The target was a DUF222 domain-containing protein from Bdellovibrionales.

Target sequence: MNYQTTSCTLARLGSLSDSALLENTQTLVKQERELLTEILHHLKEIENRRLFSSLGYKSLFDYAVKHLQYSEDQAARRISAMKLLKELPEIEEKIELGSLTLANLSMA

Starting nanobody, numbered sequentially along the chain: QVQLVESGGGLVQAGGSLRLSCTASGYTSNIFLMAWYRQAPGKERELVAAILMDGITVYADSVKGRFTISRDNTKNTVSLQMDSLKPEDTAVYYCNALRADPSERRLFDFWGQGTQVTVSS

Predicted structure:
Amino acid sequence: MNYQTTSCTLARLGSLSDSALLENTQTLVKQERELLTEILHHLKEIENRRLFSSLGYKSLFDYAVKHLQYSEDQAARRISAMKLLKELPEIEEKIELGSLTLANLSMA
Amino acid sequence: QVQLVESGGGLVQAGGSLRLSCTASGYTSNIFLMAWYRQAPGKERELVAAILMDGITVYADSVKGRFTISRDNTKNTVSLQMDSLKPEDTAVYYCNALRADPSERRLFDFWGQGTQVTVSS
């Protein structure tokens, strides 16, 4: 499935009202957070099955850096979030709604 | 390679307060997560609260509004302020740190020895 914008999308954006454009942008940001959550669930399953080892990597961290091409910082942050989701499954909705962003975390 | 030392546990009456502290020493760079877990007799260890490197905090539902995790400016000490304590909060509380080791290309968990918190009715 192709998730990328096209030239037709740019023309469509020009015809949107201000409110529709703002609402669409919020929807896209929400979808991005949902994808992050899905990635974390995939990383948990890769760890559970030890698939990083089958592919020749030392650890999930090594796999995330070398195979998925995350920076070390990005990999550590995602694996840390993955471990929190394992311990507190109820925070999944907070991640998807952006509750773990700075603005929303002042309320957590 | 990281040593975690807890302090502040003890006996307190229900409704009271305690403050736990955990100091990390050794190779403390690249700690991405510090957390408090607890284990009551006959129960599994459970996460109570966590603070990420960027300051994000999360709490178990059972302690929200009563417990506050915080980190001092040096980033080597994490504290758990426990208010409105209940007998069900009685447990051994453990400090946990998750550290990235780039030379080993691995994240490691480190644990403290645990400190007893007892809440009497």

Every structure and binding verdict here was computed rather than measured.

Round 1, Phe32Leu: a worse binder, by prediction. In the nanobody's CDR1, Phe32 had rested against Asp73, Ala76 and Arg77 on a target helix. The variant could not be placed reliably, but the smaller leucine probably covered this surface less well than a flat aromatic ring.

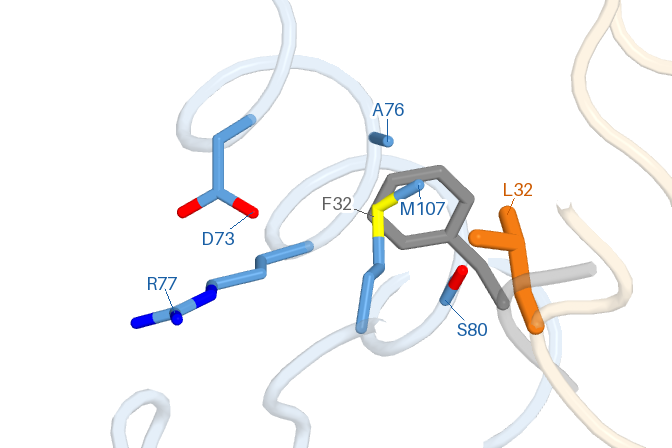
Phe32Leu near target Asp73, Ala76 and Arg77, with the old side chain gray, the new one orange and target residues blue. Throughout, dashed lines are the polar contacts of just the one model drawn; the text follows the consensus of the predictions, so the two can differ.

Round 2 combined Asp54Glu, Ile56Trp and Arg105Val; the predicted consequence was greatly weakened binding. In CDR2, Asp54 had formed a salt bridge with target Arg77, and Ile56 had touched target Leu100. In CDR3, Arg105 had paired with target Asp62 and made a backbone hydrogen bond to target Ser59. Valine could not keep that charge pair, but with simultaneous edits and no dependable structure, the cause stayed open.

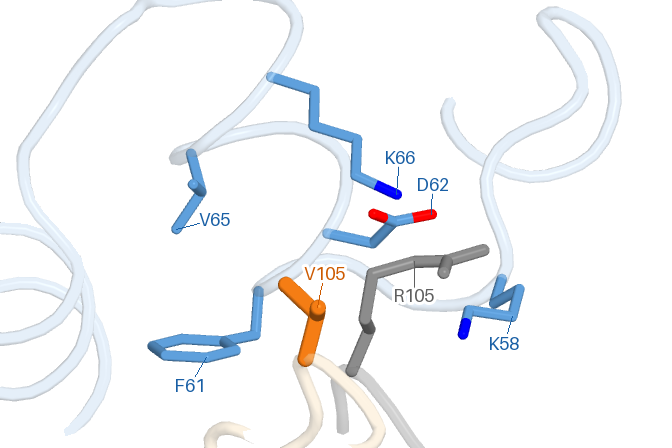
Arg105Val near target Lys58, Asp62 and Lys66.

In round 3 the binder carried Leu52Ile, and was predicted to underperform the current lead. Leu52 in CDR2 had lain against target Leu84. Isoleucine is similarly hydrophobic but branches closer to the backbone, so shape may have mattered here, although no trustworthy complex emerged to confirm it.

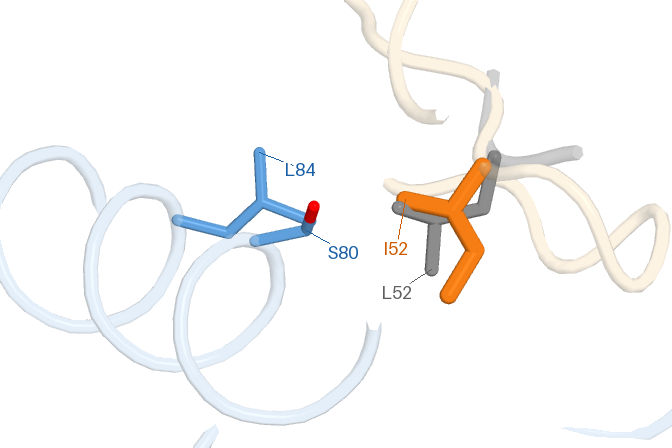
Leu52Ile beside target Ser80 and Leu84.

Round 4 assessed Ile56Met; the computed verdict was inconsequential. This CDR2 side chain traded target Leu100 for target Lys94 and Ser99. Elsewhere, binder Pro102 met target Glu72, binder Tyr37 lost touch with target Glu87, and binder Lys64 no longer sat near the like charge of target Lys94. The gains and losses may have roughly cancelled, and the edit was not kept.

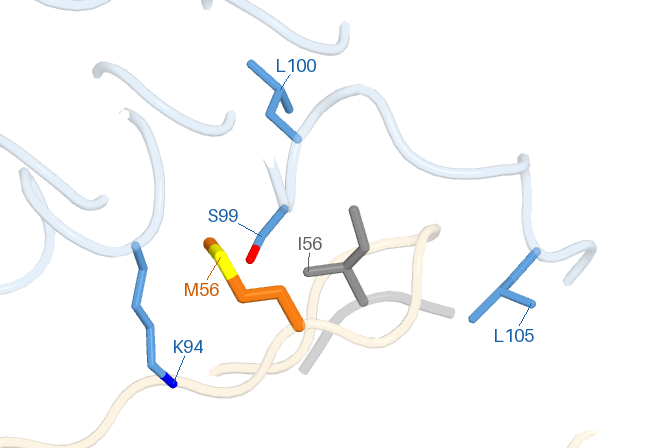
Ile56Met among target Lys94, Ser99 and Leu100.

In round 5, Leu107Val rendered the binder less potent than the current lead in predicted binding. Leu107 in CDR3 had nestled against target Phe61, Ala76 and Ile79, a hydrophobic patch. The variant's placement was uncertain, but valine was plausibly too short to fill that space.

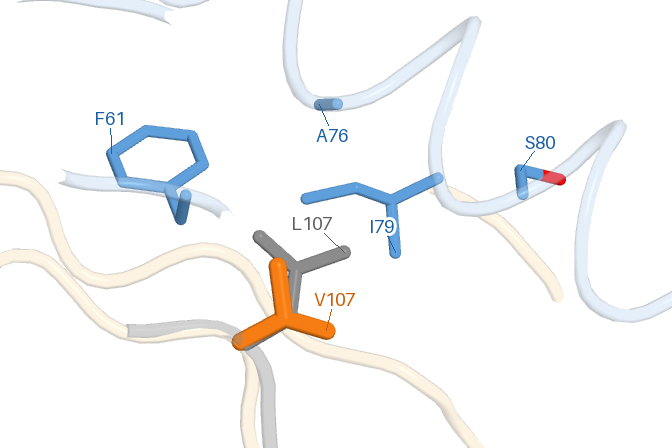
Leu107Val facing target Phe61, Ala76 and Ile79.

Round 6 brought together Phe32Gln, Glu104Arg and Leu107Phe. Next to the current lead, this variant was predicted to bind far worse. It removed the CDR1 ring from target Asp73, Ala76 and Arg77, reversed a CDR3 charge that had only grazed target Lys58, and enlarged the side chain facing the hydrophobic patch. No reliable complex resulted, and this round alone could not separate the effects.

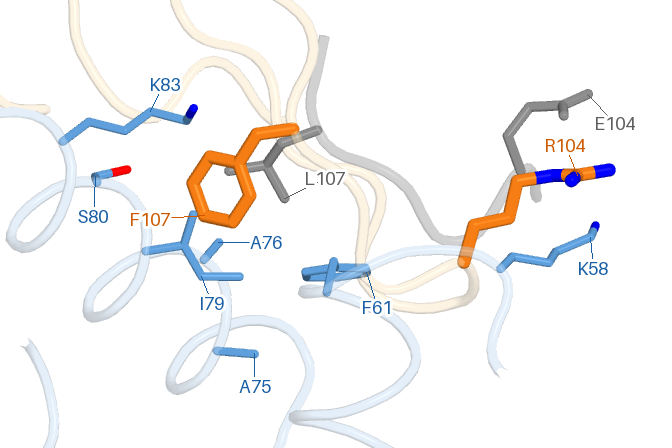
Leu107Phe and Glu104Arg laid onto the earlier design's pose, near target Lys58, Phe61 and Ile79.

Round 7, Leu107Phe alone: a far worse binder, as modelled. This edit could thus have accounted for much of the previous loss, without clearing its companions. The new contacts were unresolved, but the patch at target Phe61, Ala76 and Ile79 seemed selective for shape, tolerating a rigid ring even less than a short valine.

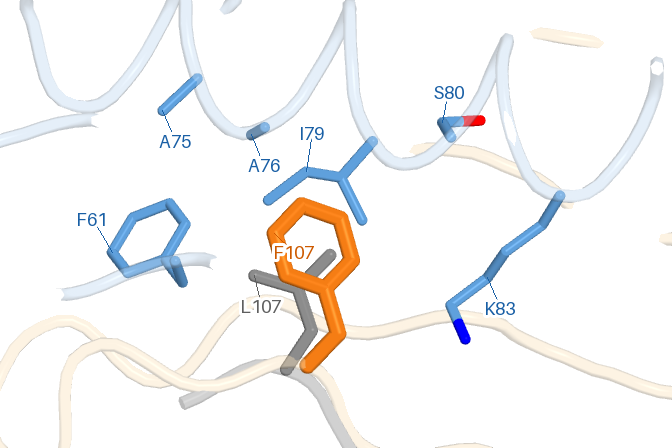
Leu107Phe facing target Phe61, Ala76 and Ile79.

In round 8, the consequence of Leu98Glu was weakened binding in the prediction. Leu98 in CDR3 had leaned on target Ser80 and Lys83. Glutamate might in principle have paired with that lysine, but no convincing arrangement appeared. Losing nonpolar contact and partly burying a charge probably cost more than any pairing returned.

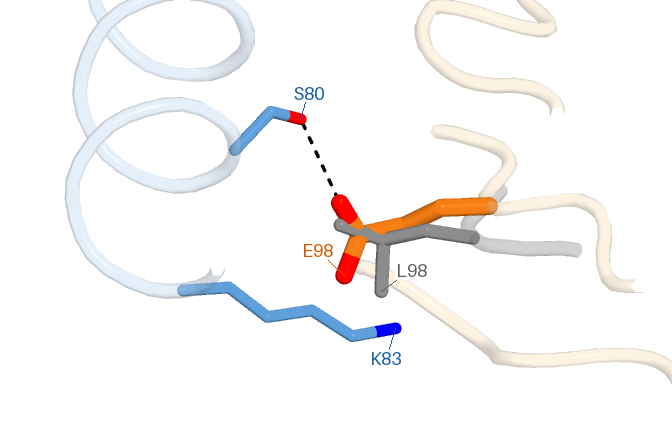
Leu98Glu beside target Ser80 and Lys83.

The round 9 binder carried Leu33Arg and fell far short of the current lead in modelled binding. Leu33 in CDR1 had made a hydrophobic contact with target Leu84. A long, charged arginine likely suited that surface poorly, though its position could not be established. The starting design remained the lead.

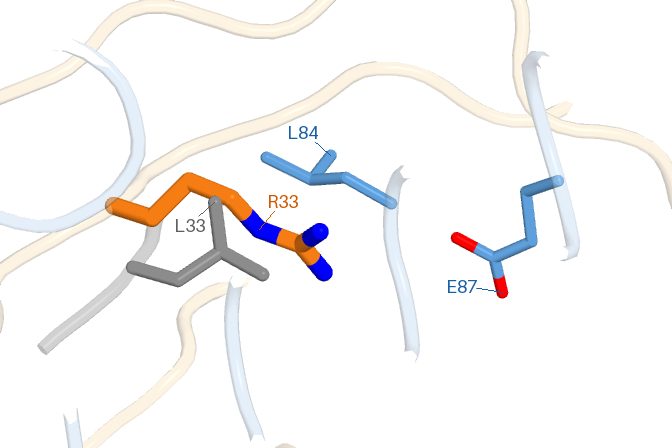
Leu33Arg near target Leu84 and Glu87.

Round 10 assessed Ile56Gln; the predicted verdict was beneficial. Glutamine kept the contact with target Leu100 and added hydrogen bonds to the backbone and side chain of target Thr101. Its amide apparently offered this target loop polar partners that neither isoleucine nor methionine could supply. The edit was carried forward.

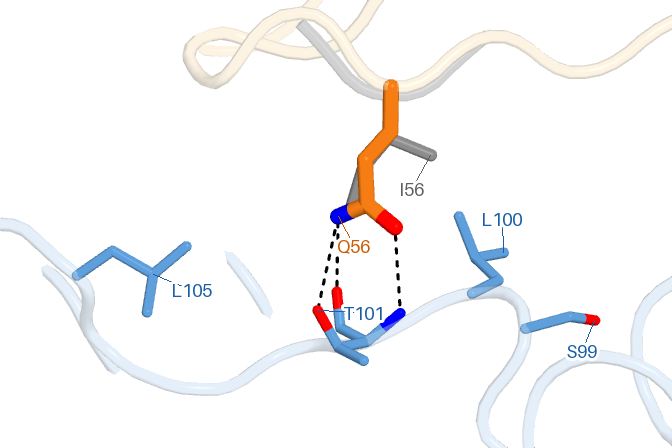
Ile56Gln beside target Ser99, Leu100 and Thr101.

In round 11, Phe32Tyr made the binder more potent than the current lead in computed binding. The ring stayed against target Asp73, Ala76 and Arg77, while its new hydroxyl hydrogen-bonded to Asp73. As in the previous round, the gain seemed to come from adding a polar bond while preserving the packing. Tyr32 joined Gln56 in the lead.

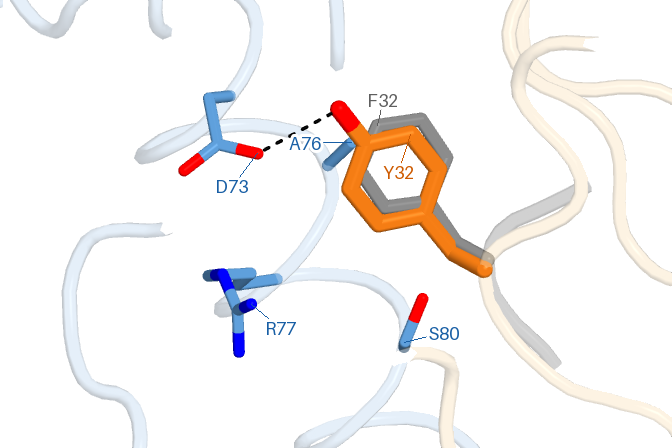
Phe32Tyr against target Asp73, Ala76 and Arg77.

Round 12 introduced Ala100Leu. Next to the current lead, the variant was predicted to bind better. The CDR3 alanine had only brushed target Ala76, whereas leucine reached target Phe61, probably covering more of the hydrophobic patch. Binder Arg105 also gained a salt bridge to target Glu72 and gave up its packing against target Lys58 and Asp62. The edit was kept.

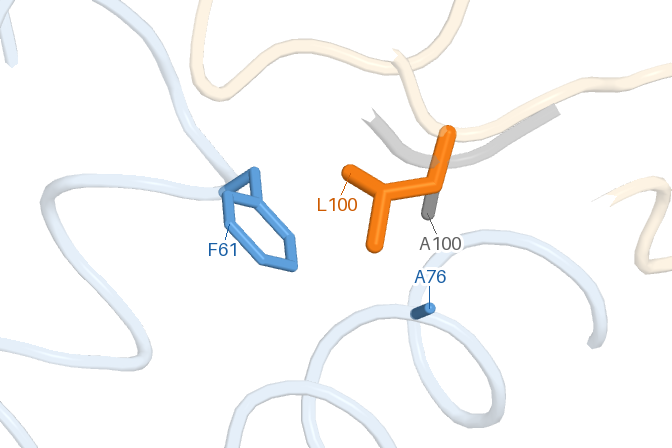
Ala100Leu near target Phe61 and Ala76.

Round 13, Ser103Gln: essentially no change in predicted binding. Both side chains at this CDR3 position merely skimmed target Lys58, which suggested a peripheral site. Binder Asp61 came into contact with target Glu90, to no evident effect. The lead retained serine.

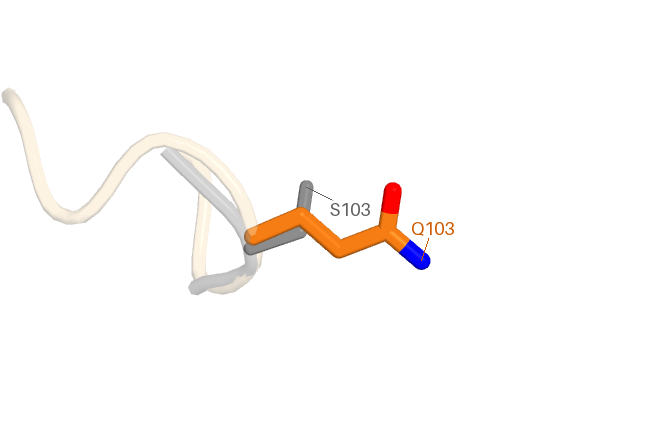
Ser103Gln, with no target residue close enough to be drawn.

Round 14 combined Leu33Tyr, Leu98Phe and Leu107Met; the modelled consequence was strengthened binding. Tyr33 touched target Ser80 and Leu84, as leucine had in the current lead. Phe98 kept target Ser80 and Lys83 and extended to Ile79. Met107 held target Phe61, Ala76 and Ile79, its flexible chain perhaps fitting where phenylalanine had not. Binder Leu52 also regained contact with target Leu84. Fuller packing was a plausible explanation, but no single edit could take the credit. All three were carried forward.

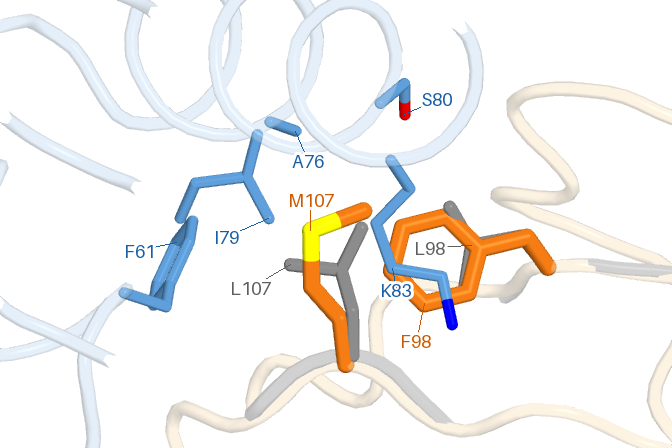
Leu107Met and Leu98Phe near target Phe61, Ile79, Ser80 and Lys83.

In round 15 the binder carried Leu100Met and roughly matched the current lead in predicted binding. Methionine kept target Phe61 and added Ala76. Meanwhile, binder Arg105 lost its salt bridge to target Glu72, settled against target Asp62 and approached the like charge of target Lys58. These shifts may have offset one another, and leucine stayed.

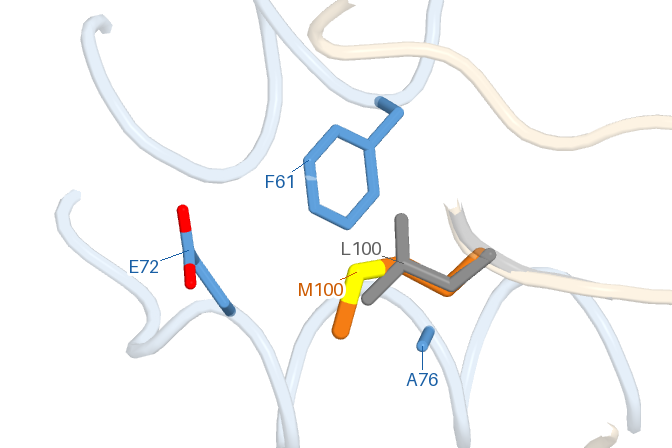
Leu100Met near target Phe61, Glu72 and Ala76.

Round 16 assessed Tyr33Val, Arg105Val and Met107Phe together; the computed verdict was strongly detrimental. The edits shrank the side chain on target Ser80 and Leu84, removed the charge paired with target Asp62 and Glu72, and again aimed a ring at the hydrophobic patch. No credible complex was obtained. Round 7 made Phe107 a suspect, but either valine could have contributed.

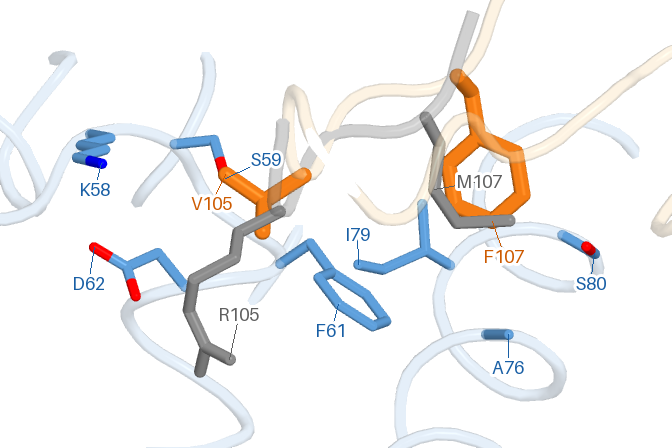
Arg105Val and Met107Phe near target Phe61, Asp62, Ala76 and Ile79.

In round 17, Tyr32Phe, Gln56Arg and Arg106Leu left the binder far less potent than the current lead in predicted binding. The first two removed the hydroxyl bonded to target Asp73 and the amide bonded to the target Thr101 backbone, both from edits favored on their own. Arg106 in CDR3 had hydrogen-bonded to the target Lys58 backbone and touched target Ser59. The variant's geometry was uncertain, and the loss could not be divided among the edits.

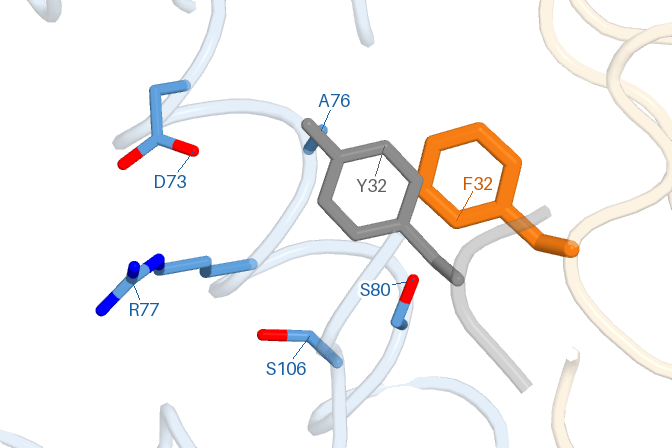
Tyr32Phe near target Asp73, Ala76 and Arg77.

The best design overall came from round 14 and was predicted to bind far better than the start, with a confidently modelled interface. It carried Phe32Tyr, Leu33Tyr, Ile56Gln, Leu98Phe, Ala100Leu and Leu107Met.

Final sequence: QVQLVESGGGLVQAGGSLRLSCTASGYTSNIYYMAWYRQAPGKERELVAAILMDGQTVYADSVKGRFTISRDNTKNTVSLQMDSLKPEDTAVYYCNAFRLDPSERRMFDFWGQGTQVTVSS

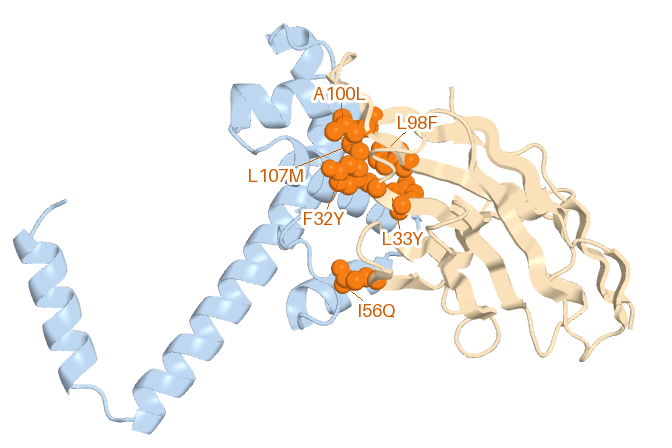
The final complex, with the target pale blue, the binder pale orange and side chains that differ from the start as orange spheres.

The predictions favored a binder that fitted the target's helices closely and added hydrogen bonds without sacrificing packing. On the patch formed by target Phe61, Ala76 and Ile79, leucine or methionine suited binder positions 100 and 107. Along target Ser80, Lys83 and Leu84, the preferred design had Leu52, Tyr33 and Phe98, although those two rings were only introduced together with Met107. Tyrosine was favored at binder position 32, bonding to target Asp73, and glutamine at 56, bonding to target Thr101. The best model also retained binder Arg105 against target Asp62 and Glu72, Arg106 on the target Lys58 backbone, and Asp109 paired with target Lys83, though none was tested singly.

The predictions argued against putting charge into the packed surface, as with arginine at binder position 33 or glutamate at 98. They also disfavored leucine at 32, isoleucine at 52, and valine or especially phenylalanine at 107, which suggested that a hydrophobic side chain also needed a matching size and shape.